A nanobody against a Pseudomonas DUF1652 domain-containing protein

A histidine in a helix, close to an exposed strand, marks this site on a DUF1652 domain-containing protein from Pseudomonas. All structures and binding changes described here are computed, not measured in the laboratory.

Target: MFLSALELRNIIEHSFLPKRCQCTLSPDLSMTVKVYDNHQTDQLDLVVTGIDATALNGCREINDLIAELRHDLEDHTPGSHVLASKVRAH

Starting nanobody: QVQLQESGGGLVQPGGSLRLSCSASGSTSSIDIMGWYRQALGKQRELVANIDRGGSTNYIDSVKGRFTISRDNAKNMVYLQMNSLKPEDTAVYFCNAQIIRPGKRRIEHFYWGQGTQVTVSS

Structure prediction before any mutation:
């Protein structure tokens, strides 16, 4: 195994700072990544499941995954509406 | 790229009723699940109810029989009818939409409204 489960989780979770990120590995070696909002840290924005941890066997594979996850997060990111939604609460 | 706008919150006496509405705009054809979450002061946000494209619903136990979620796909609306309200239902209620992308990996995008306050007090 290229990295320990702890090392892999730390790398992935730190790749999204300052956003909170929770990475978990299931018994079938399927990995789940949860990314939360910067401002409301209990507000879940993105979940990716079904990541095959056994395929993350080199720096390139890990960097490719992180790039894919960042792209997924960018596709999610609300533009100006985060602030506008707070204003519209009345 | 989904925007959600809640309405219908307010102050009501125990035993009363409220109907929450949520309007979705943007990439609404991609929405797989819509629902309501709530967050009481000092507590974590919790699911209340959700509904999928086919109308299949889920509720937490504490609201079953009192709350009804419904969805109008043509209008991109989701509603929460809240009956027999109790003080413990007091919270900010958030509309939620989920877009699920199947493939090599399952990707779930979560979108949230600004929240609407529901207060149940005598």
């Amino acid at each position: 195994m290229f990295l320990s489960a702890l090392e892999l989780r730390n790398i992935i979770e730190h790749s999204f700072l300052p956003k909170r990120c929770q990475c978990t590995l299931s018994p079938d070696l399927s990995m789940t990544v949860k990314v939360y909002d910067n401002h409301q840290t209990d507000q879940l924005d993105l979940v990716v499941t079904g990541i095959d941890a056994t395929a993350l066997n080199g720096c390139r594979e890990i960097n490719d995954l992180i790039a894919e996850l960042r792209h997924d997060l960018e596709d999610h990111t609300p533009g100006s509406h985060v602030l506008a939604s707070k204003v519209r609460a009345h | 790229q989904v925007q959600l706008q809640e309405s219908g919150g307010g102050l009501v006496q125990p035993g009363g009723s409220l109907r929450l509405s949520c309007s979705a705009s943007g990439s609404t054809s991609s929405i797989d699940i819509m629902g309501w979450y709530r967050q009481a002061l000092g507590k974590q946000r919790e699911l209340v109810a959700n509904i999928d494209r086919g109308g299949s619903t889920n509720y937490i136990d504490s609201v079953k029989g009192r709350f009804t979620i419904s969805r109008d796909n043509a209008k991109n609306m989701v509603y929460l009818q809240m009956n027999s309200l109790k003080p413990e239902d007091t919270a900010v209620y958030f509309c939620n939409a989920q877009i699920i992308r199947p493939g090599k990996r399952r990707i779930e995008h979560f979108y949230w409204g600004q929240g609407t306050q529901v207060t149940v007090s005598s």

Numbering is sequential along each chain, not by an antibody scheme. The histidine is the target's H76, which shares its helix with E68, D72 and D75. The nanobody's CDR3 loop lies between these and the target strand D45–T49. Residues numbered above 100 belong to the nanobody, and the rest to the target unless stated otherwise. Each mutant is built on and compared with the baseline, the best design so far.

Mutant 1. R105→S/Y111→H changes an arginine that rests on V48 and forms a salt bridge with E68, and a tyrosine that lies against H76. In terms of predicted binding, this is a large step backward from the baseline. H111 adds a hydrogen bond to H76, but S105 only grazes the target, and H109 loses its hold on D75 and the D72 backbone. The missing salt bridge may contribute, although the mutations cannot be separated.

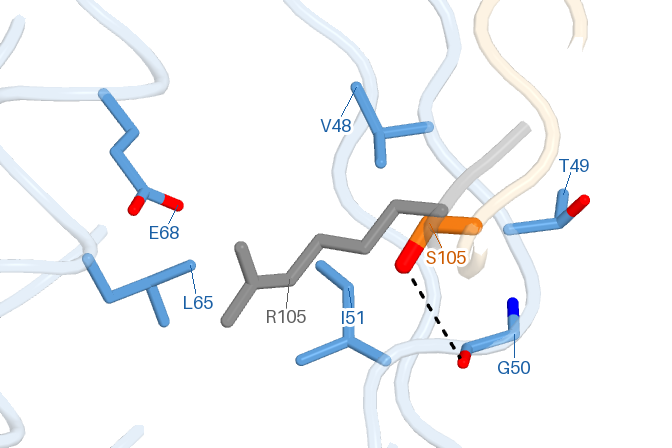
R105→S near target V48, I51 and E68, with the old side chain gray, the new one orange and target residues blue. Dashes in these pictures mark polar contacts in a single prediction; the discussion ignores those that don't recur across predictions.

Mutant 2. E108→V/Y111→Q replaces the same tyrosine and a glutamate whose backbone pairs with V47. The mutant is predicted to bind much less strongly than the baseline. V108 keeps the pairing, but Q111 scarcely reaches H76, and the backbone bond between R106 and T49 disappears. Losing the aromatic ring may unsettle the loop.

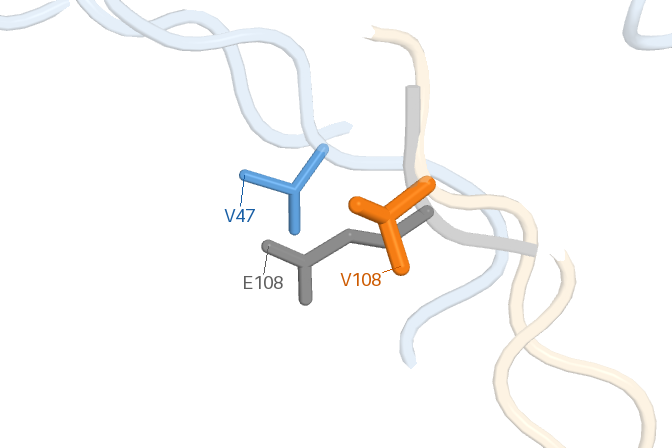
E108→V beside target V47.

Mutant 3. The binder is altered by R105→K/F110→D, at the E68 salt bridge and at a phenylalanine that contacts L44, D45 and V47. Its predicted grip loosens greatly, and no reliable pose emerges. Aspartate would put a negative charge beside D45 and nonpolar side chains, a plausible cause.

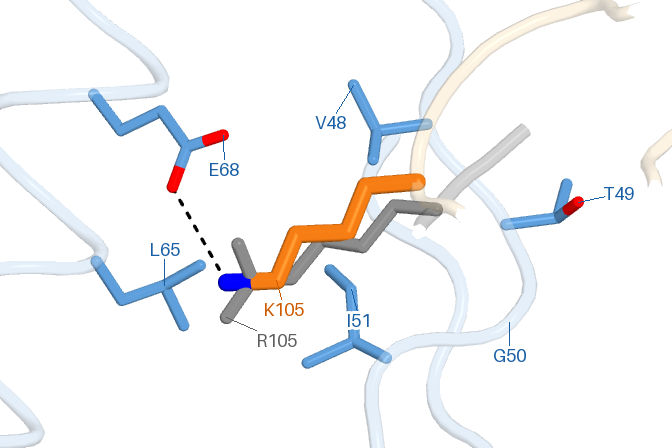
R105→K near target V48, I51 and E68.

Mutant 4. I107→V trims one methyl group from a side chain lying against V48 and D72. The computed outcome is a large loss of binding. The nanobody cannot be placed with confidence, and the contacts do not explain so large an effect from so small a change.

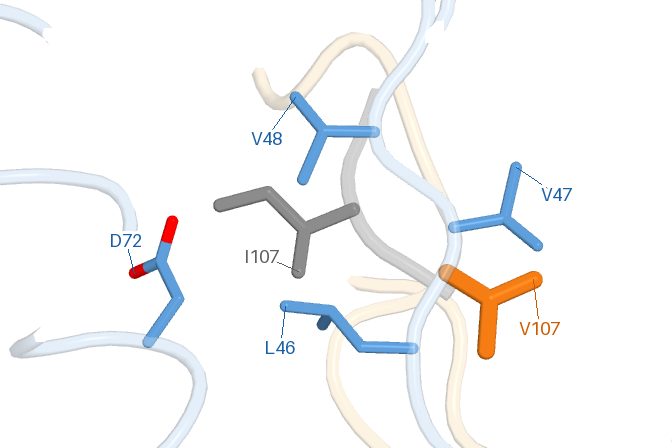
I107→V laid onto the baseline pose, with target V48 and D72.

Mutant 5. R105→K/Y111→Q changes the partners of E68 and H76 together. With these mutations, the modelled association deteriorates sharply, leaving no dependable pose. Lysine keeps the charge but has less reach and hydrogen-bonding capacity than arginine. Either this or the lost ring could be responsible.

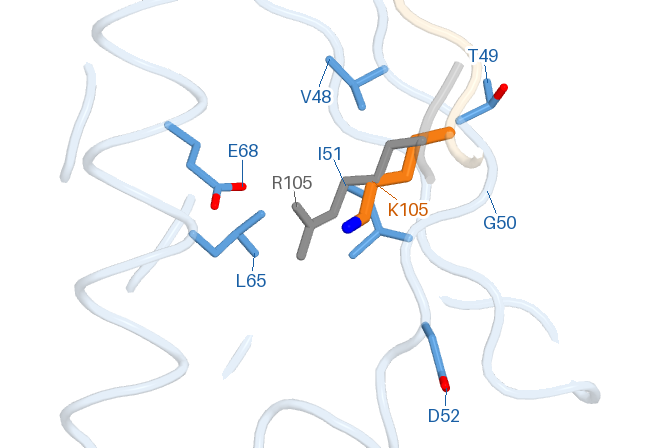
R105→K with target V48, E68 and neighbouring residues.

Mutant 6. R106→T changes a residue whose contact with T49 is a backbone hydrogen bond. The prediction is that it greatly weakens binding. The pose becomes uncertain, for no reason evident in the contacts, since threonine can offer the same backbone bond.

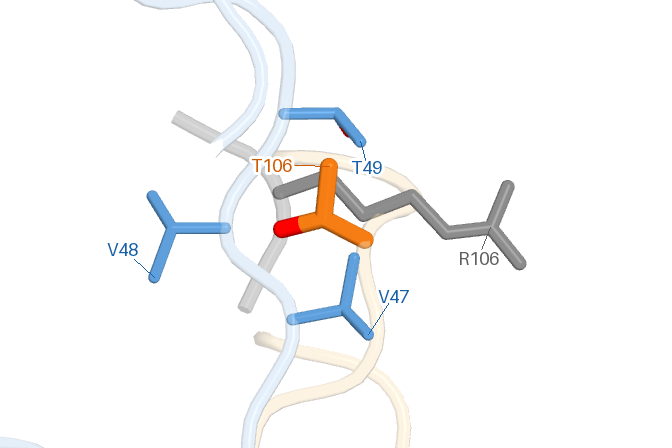
R106→T laid onto the baseline pose, with target V47, V48 and T49.

Mutant 7. R106→N puts a small amide at the same position opposite T49. For predicted binding, it is a step backward from the baseline. The T49 bond survives, while H109 loses its bond to the D72 backbone, which suggests an indirect effect on how the loop sits.

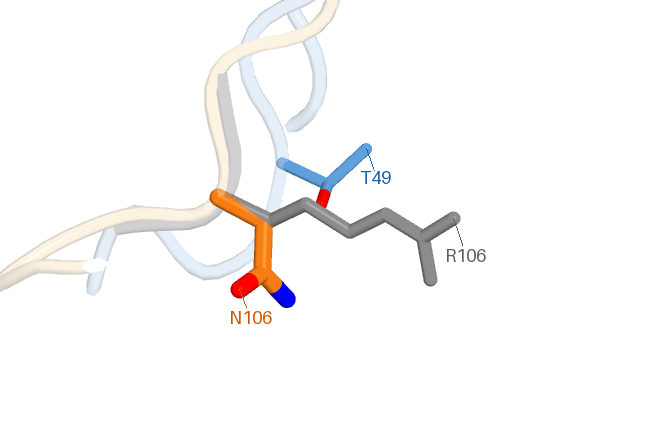
R106→N beside target T49.

Mutant 8. F110→N/Y111→Q exchanges the rings that lie against L44 and H76 for amides. This mutant is expected to bind far less strongly than the baseline. No trustworthy pose is found, probably because small polar groups cannot replace the surface that the rings bury.

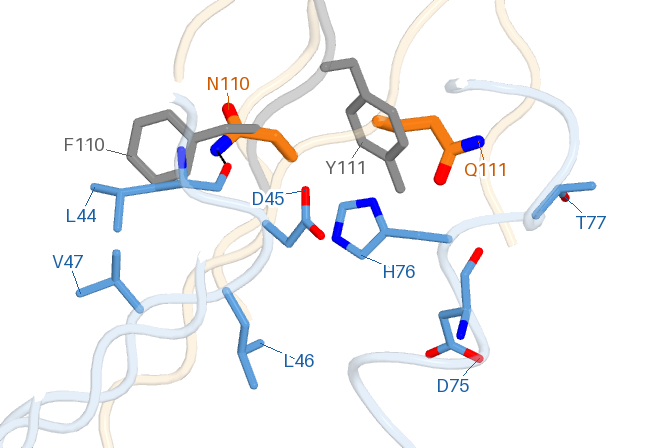
F110→N/Y111→Q near target L44, D45, V47 and H76.

Mutant 9. The binder is altered by I107→V/E108→Y, at the residue touching V48 and D72 and the one paired with V47. Its predicted grip tightens, and this becomes the baseline. V107 retains both contacts, and Y108 adds side-chain packing on V47, although R101 and the nanobody's Q1 lose their bonds to D75. Since I107→V alone fares badly, the tyrosine appears to make the difference, probably by covering V47 and removing a negative charge near an acidic site.

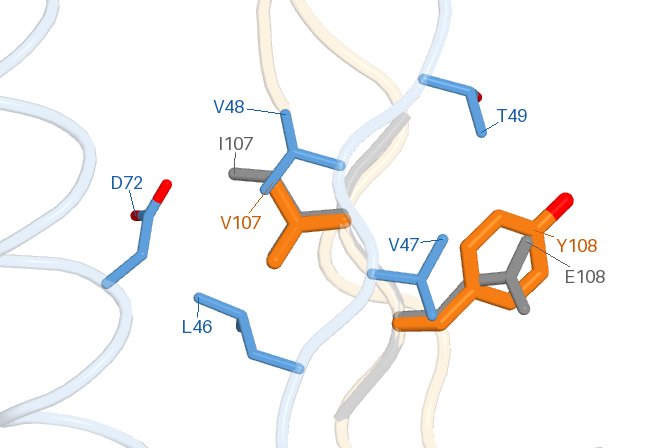
I107→V/E108→Y with target V47, V48 and D72.

Mutant 10. R105→A removes the side chain that meets V48 and E68. The predicted outcome is a loss of binding. A105 touches I51 and H109 gains contact with L46, but these apparently do not repay the lost salt bridge and packing.

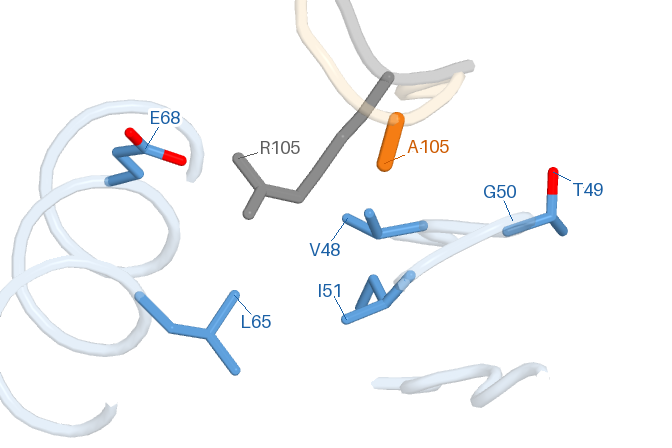
R105→A near target V48, I51 and E68.

Mutant 11. Y108→H/F110→L changes both rings that contact V47, the second of which also meets L44 and D45. With this pair, the modelled association holds at about the same level, and the baseline is kept. Both backbone pairings remain and packing on V47 is lost, while L110 lies against L44, D45 and L46. Leucine seems an adequate nonpolar substitute, though opposing effects could be cancelling.

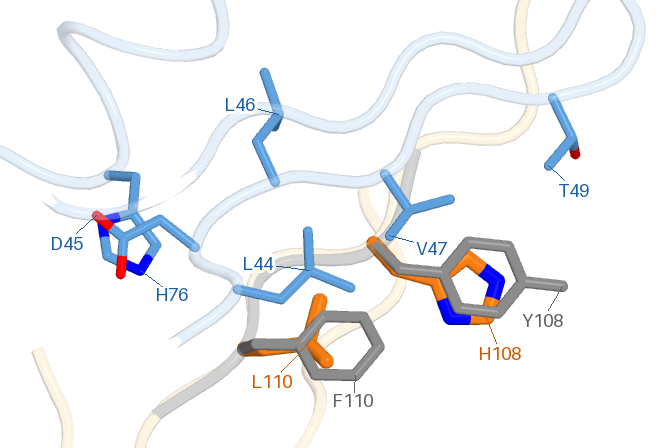
Y108→H/F110→L with target L44, D45, L46 and V47.

Mutant 12. Y108→Q/H109→N replaces the ring on V47 and the histidine that rests on D75 and H76. Binding is predicted to weaken greatly. Q108 keeps only the backbone bond, N109 makes glancing contacts, and the pose shifts, with the nanobody's Q39 losing its bond to D42. The loop probably loses support against both strand and helix.

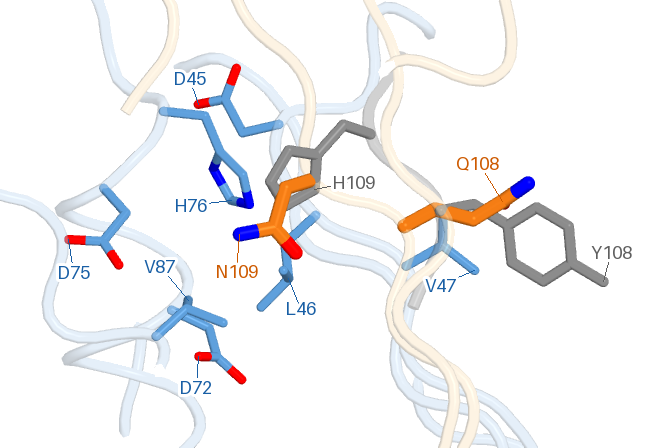
Y108→Q/H109→N with target V47, D72, D75 and H76.

Mutant 13. K104→Y/R106→Y changes a lysine with no stable target contact and the arginine paired with T49. In terms of computed binding, it falls behind the baseline. Y106 keeps the backbone bond, and neither ring finds a steady packing partner. Removing two positive charges near an acidic surface may matter, but the contacts leave the cause open.

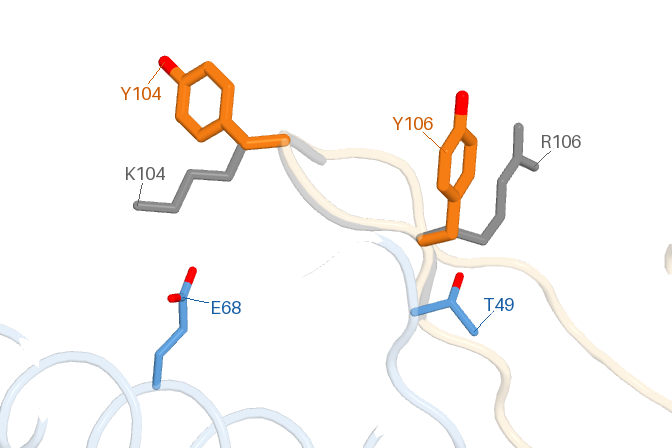
K104→Y/R106→Y with target T49 and E68.

Mutant 14. R106→T revisits the residue paired with T49, now alongside V107 and Y108. The mutant is predicted to bind more strongly than the baseline and replaces it. T106 keeps the backbone bond, and R101 regains its salt bridge with D75. Threonine favors an extended strand and may steady the loop, but the opposite result in mutant 6 suggests that any such benefit depends on its neighbours.

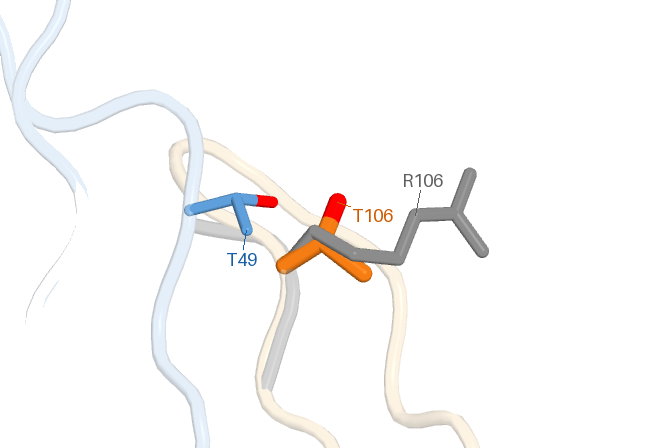
R106→T beside target T49.

Mutant 15. The binder is altered by Y108→G/F110→V, at the two rings covering V47. Its predicted grip loosens greatly. The backbone bonds persist and V110 still meets L44 and D45, but neither side chain covers V47, and the nanobody's Q39 releases D42. Lost nonpolar surface and the flexibility of glycine are both likely costs.

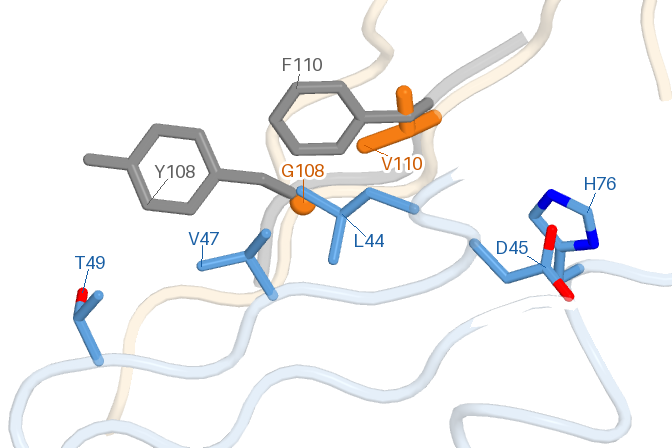
Y108→G/F110→V with target L44, D45 and V47.

Mutant 16. R105→G/Y108→D removes the arginine touching V48, I51 and E68, and the ring on V47. The computed outcome is a large loss of binding, with no credible pose. A salt bridge is forfeited and an acid placed against a valine, and both changes make the loop more negative, which probably suits this site poorly.

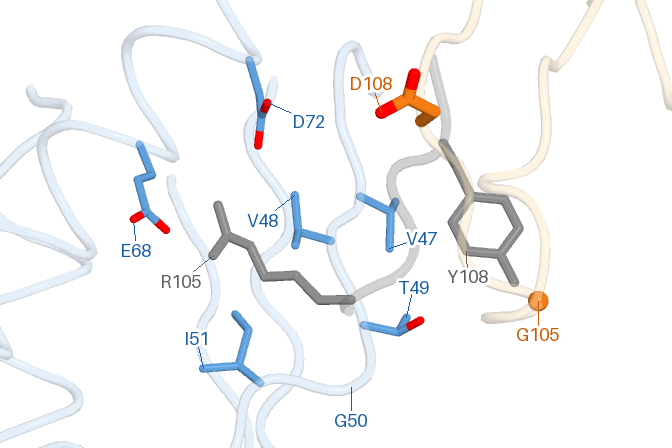
R105→G/Y108→D laid onto the baseline pose, with target V47, V48, I51 and E68.

Mutant 17. Y108→F/F110→L again changes the rings that lie over V47 and L44. With these mutations, the predicted association improves, and both are carried forward. F108 still covers V47, L110 contacts L44 and D45, and the backbone bonds remain. L110 is shared with mutant 11, so a nonpolar ring at 108 may suit V47 better than histidine does, but the gain over the baseline cannot be assigned to either mutation alone.

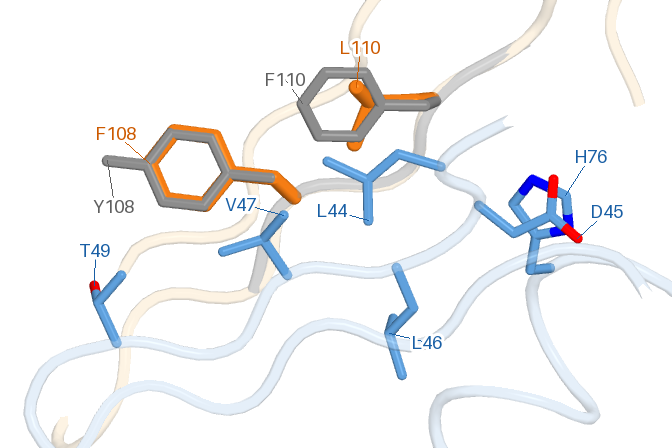
Y108→F/F110→L with target L44, D45 and V47.

Mutant 17 is the best design overall. It carries R106→T/I107→V/E108→F/F110→L, has a confidently modelled interface, and is predicted to bind far better than the starting nanobody.

Final nanobody: QVQLQESGGGLVQPGGSLRLSCSASGSTSSIDIMGWYRQALGKQRELVANIDRGGSTNYIDSVKGRFTISRDNAKNMVYLQMNSLKPEDTAVYFCNAQIIRPGKRTVFHLYWGQGTQVTVSS

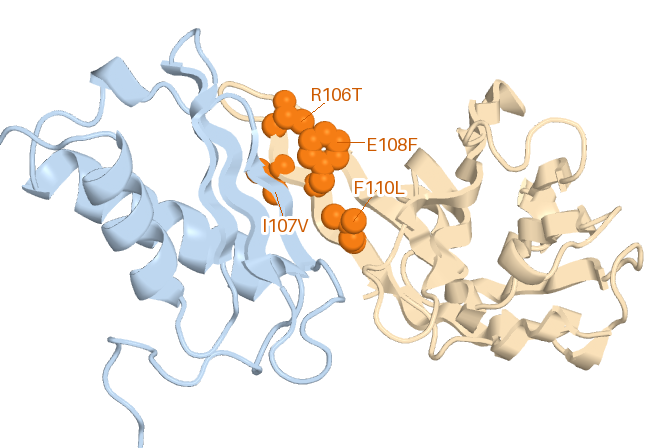
The final complex, with the target pale blue, the nanobody pale orange and the side chains that differ from the start as orange spheres.

The predictions favor a CDR3 that extends the target's sheet, with the backbones of 106, 108 and 110 bonded to T49, V47 and D45. Along this strand they favor a ring at 108, best seen as phenylalanine, to cover V47, and leucine or phenylalanine at 110 against L44. Valine at 107 fits against V48 and D72, and threonine suits 106, but both succeed only in designs with an aromatic residue at 108.

On the helix side, the favored design keeps R105 for E68, R101 for D75, and the rings of H109 and Y111 against H76, although those rings are only ever replaced together with other residues. The nanobody's framework residues Q39, R45 and W112 hold the target loop D42–L44. The predictions argue against shortening R105, placing acids or glycine along the paired strand, and trading the rings at 109–111 for small polar groups. They also warn against assuming that a mutation will behave the same way once its neighbours have changed.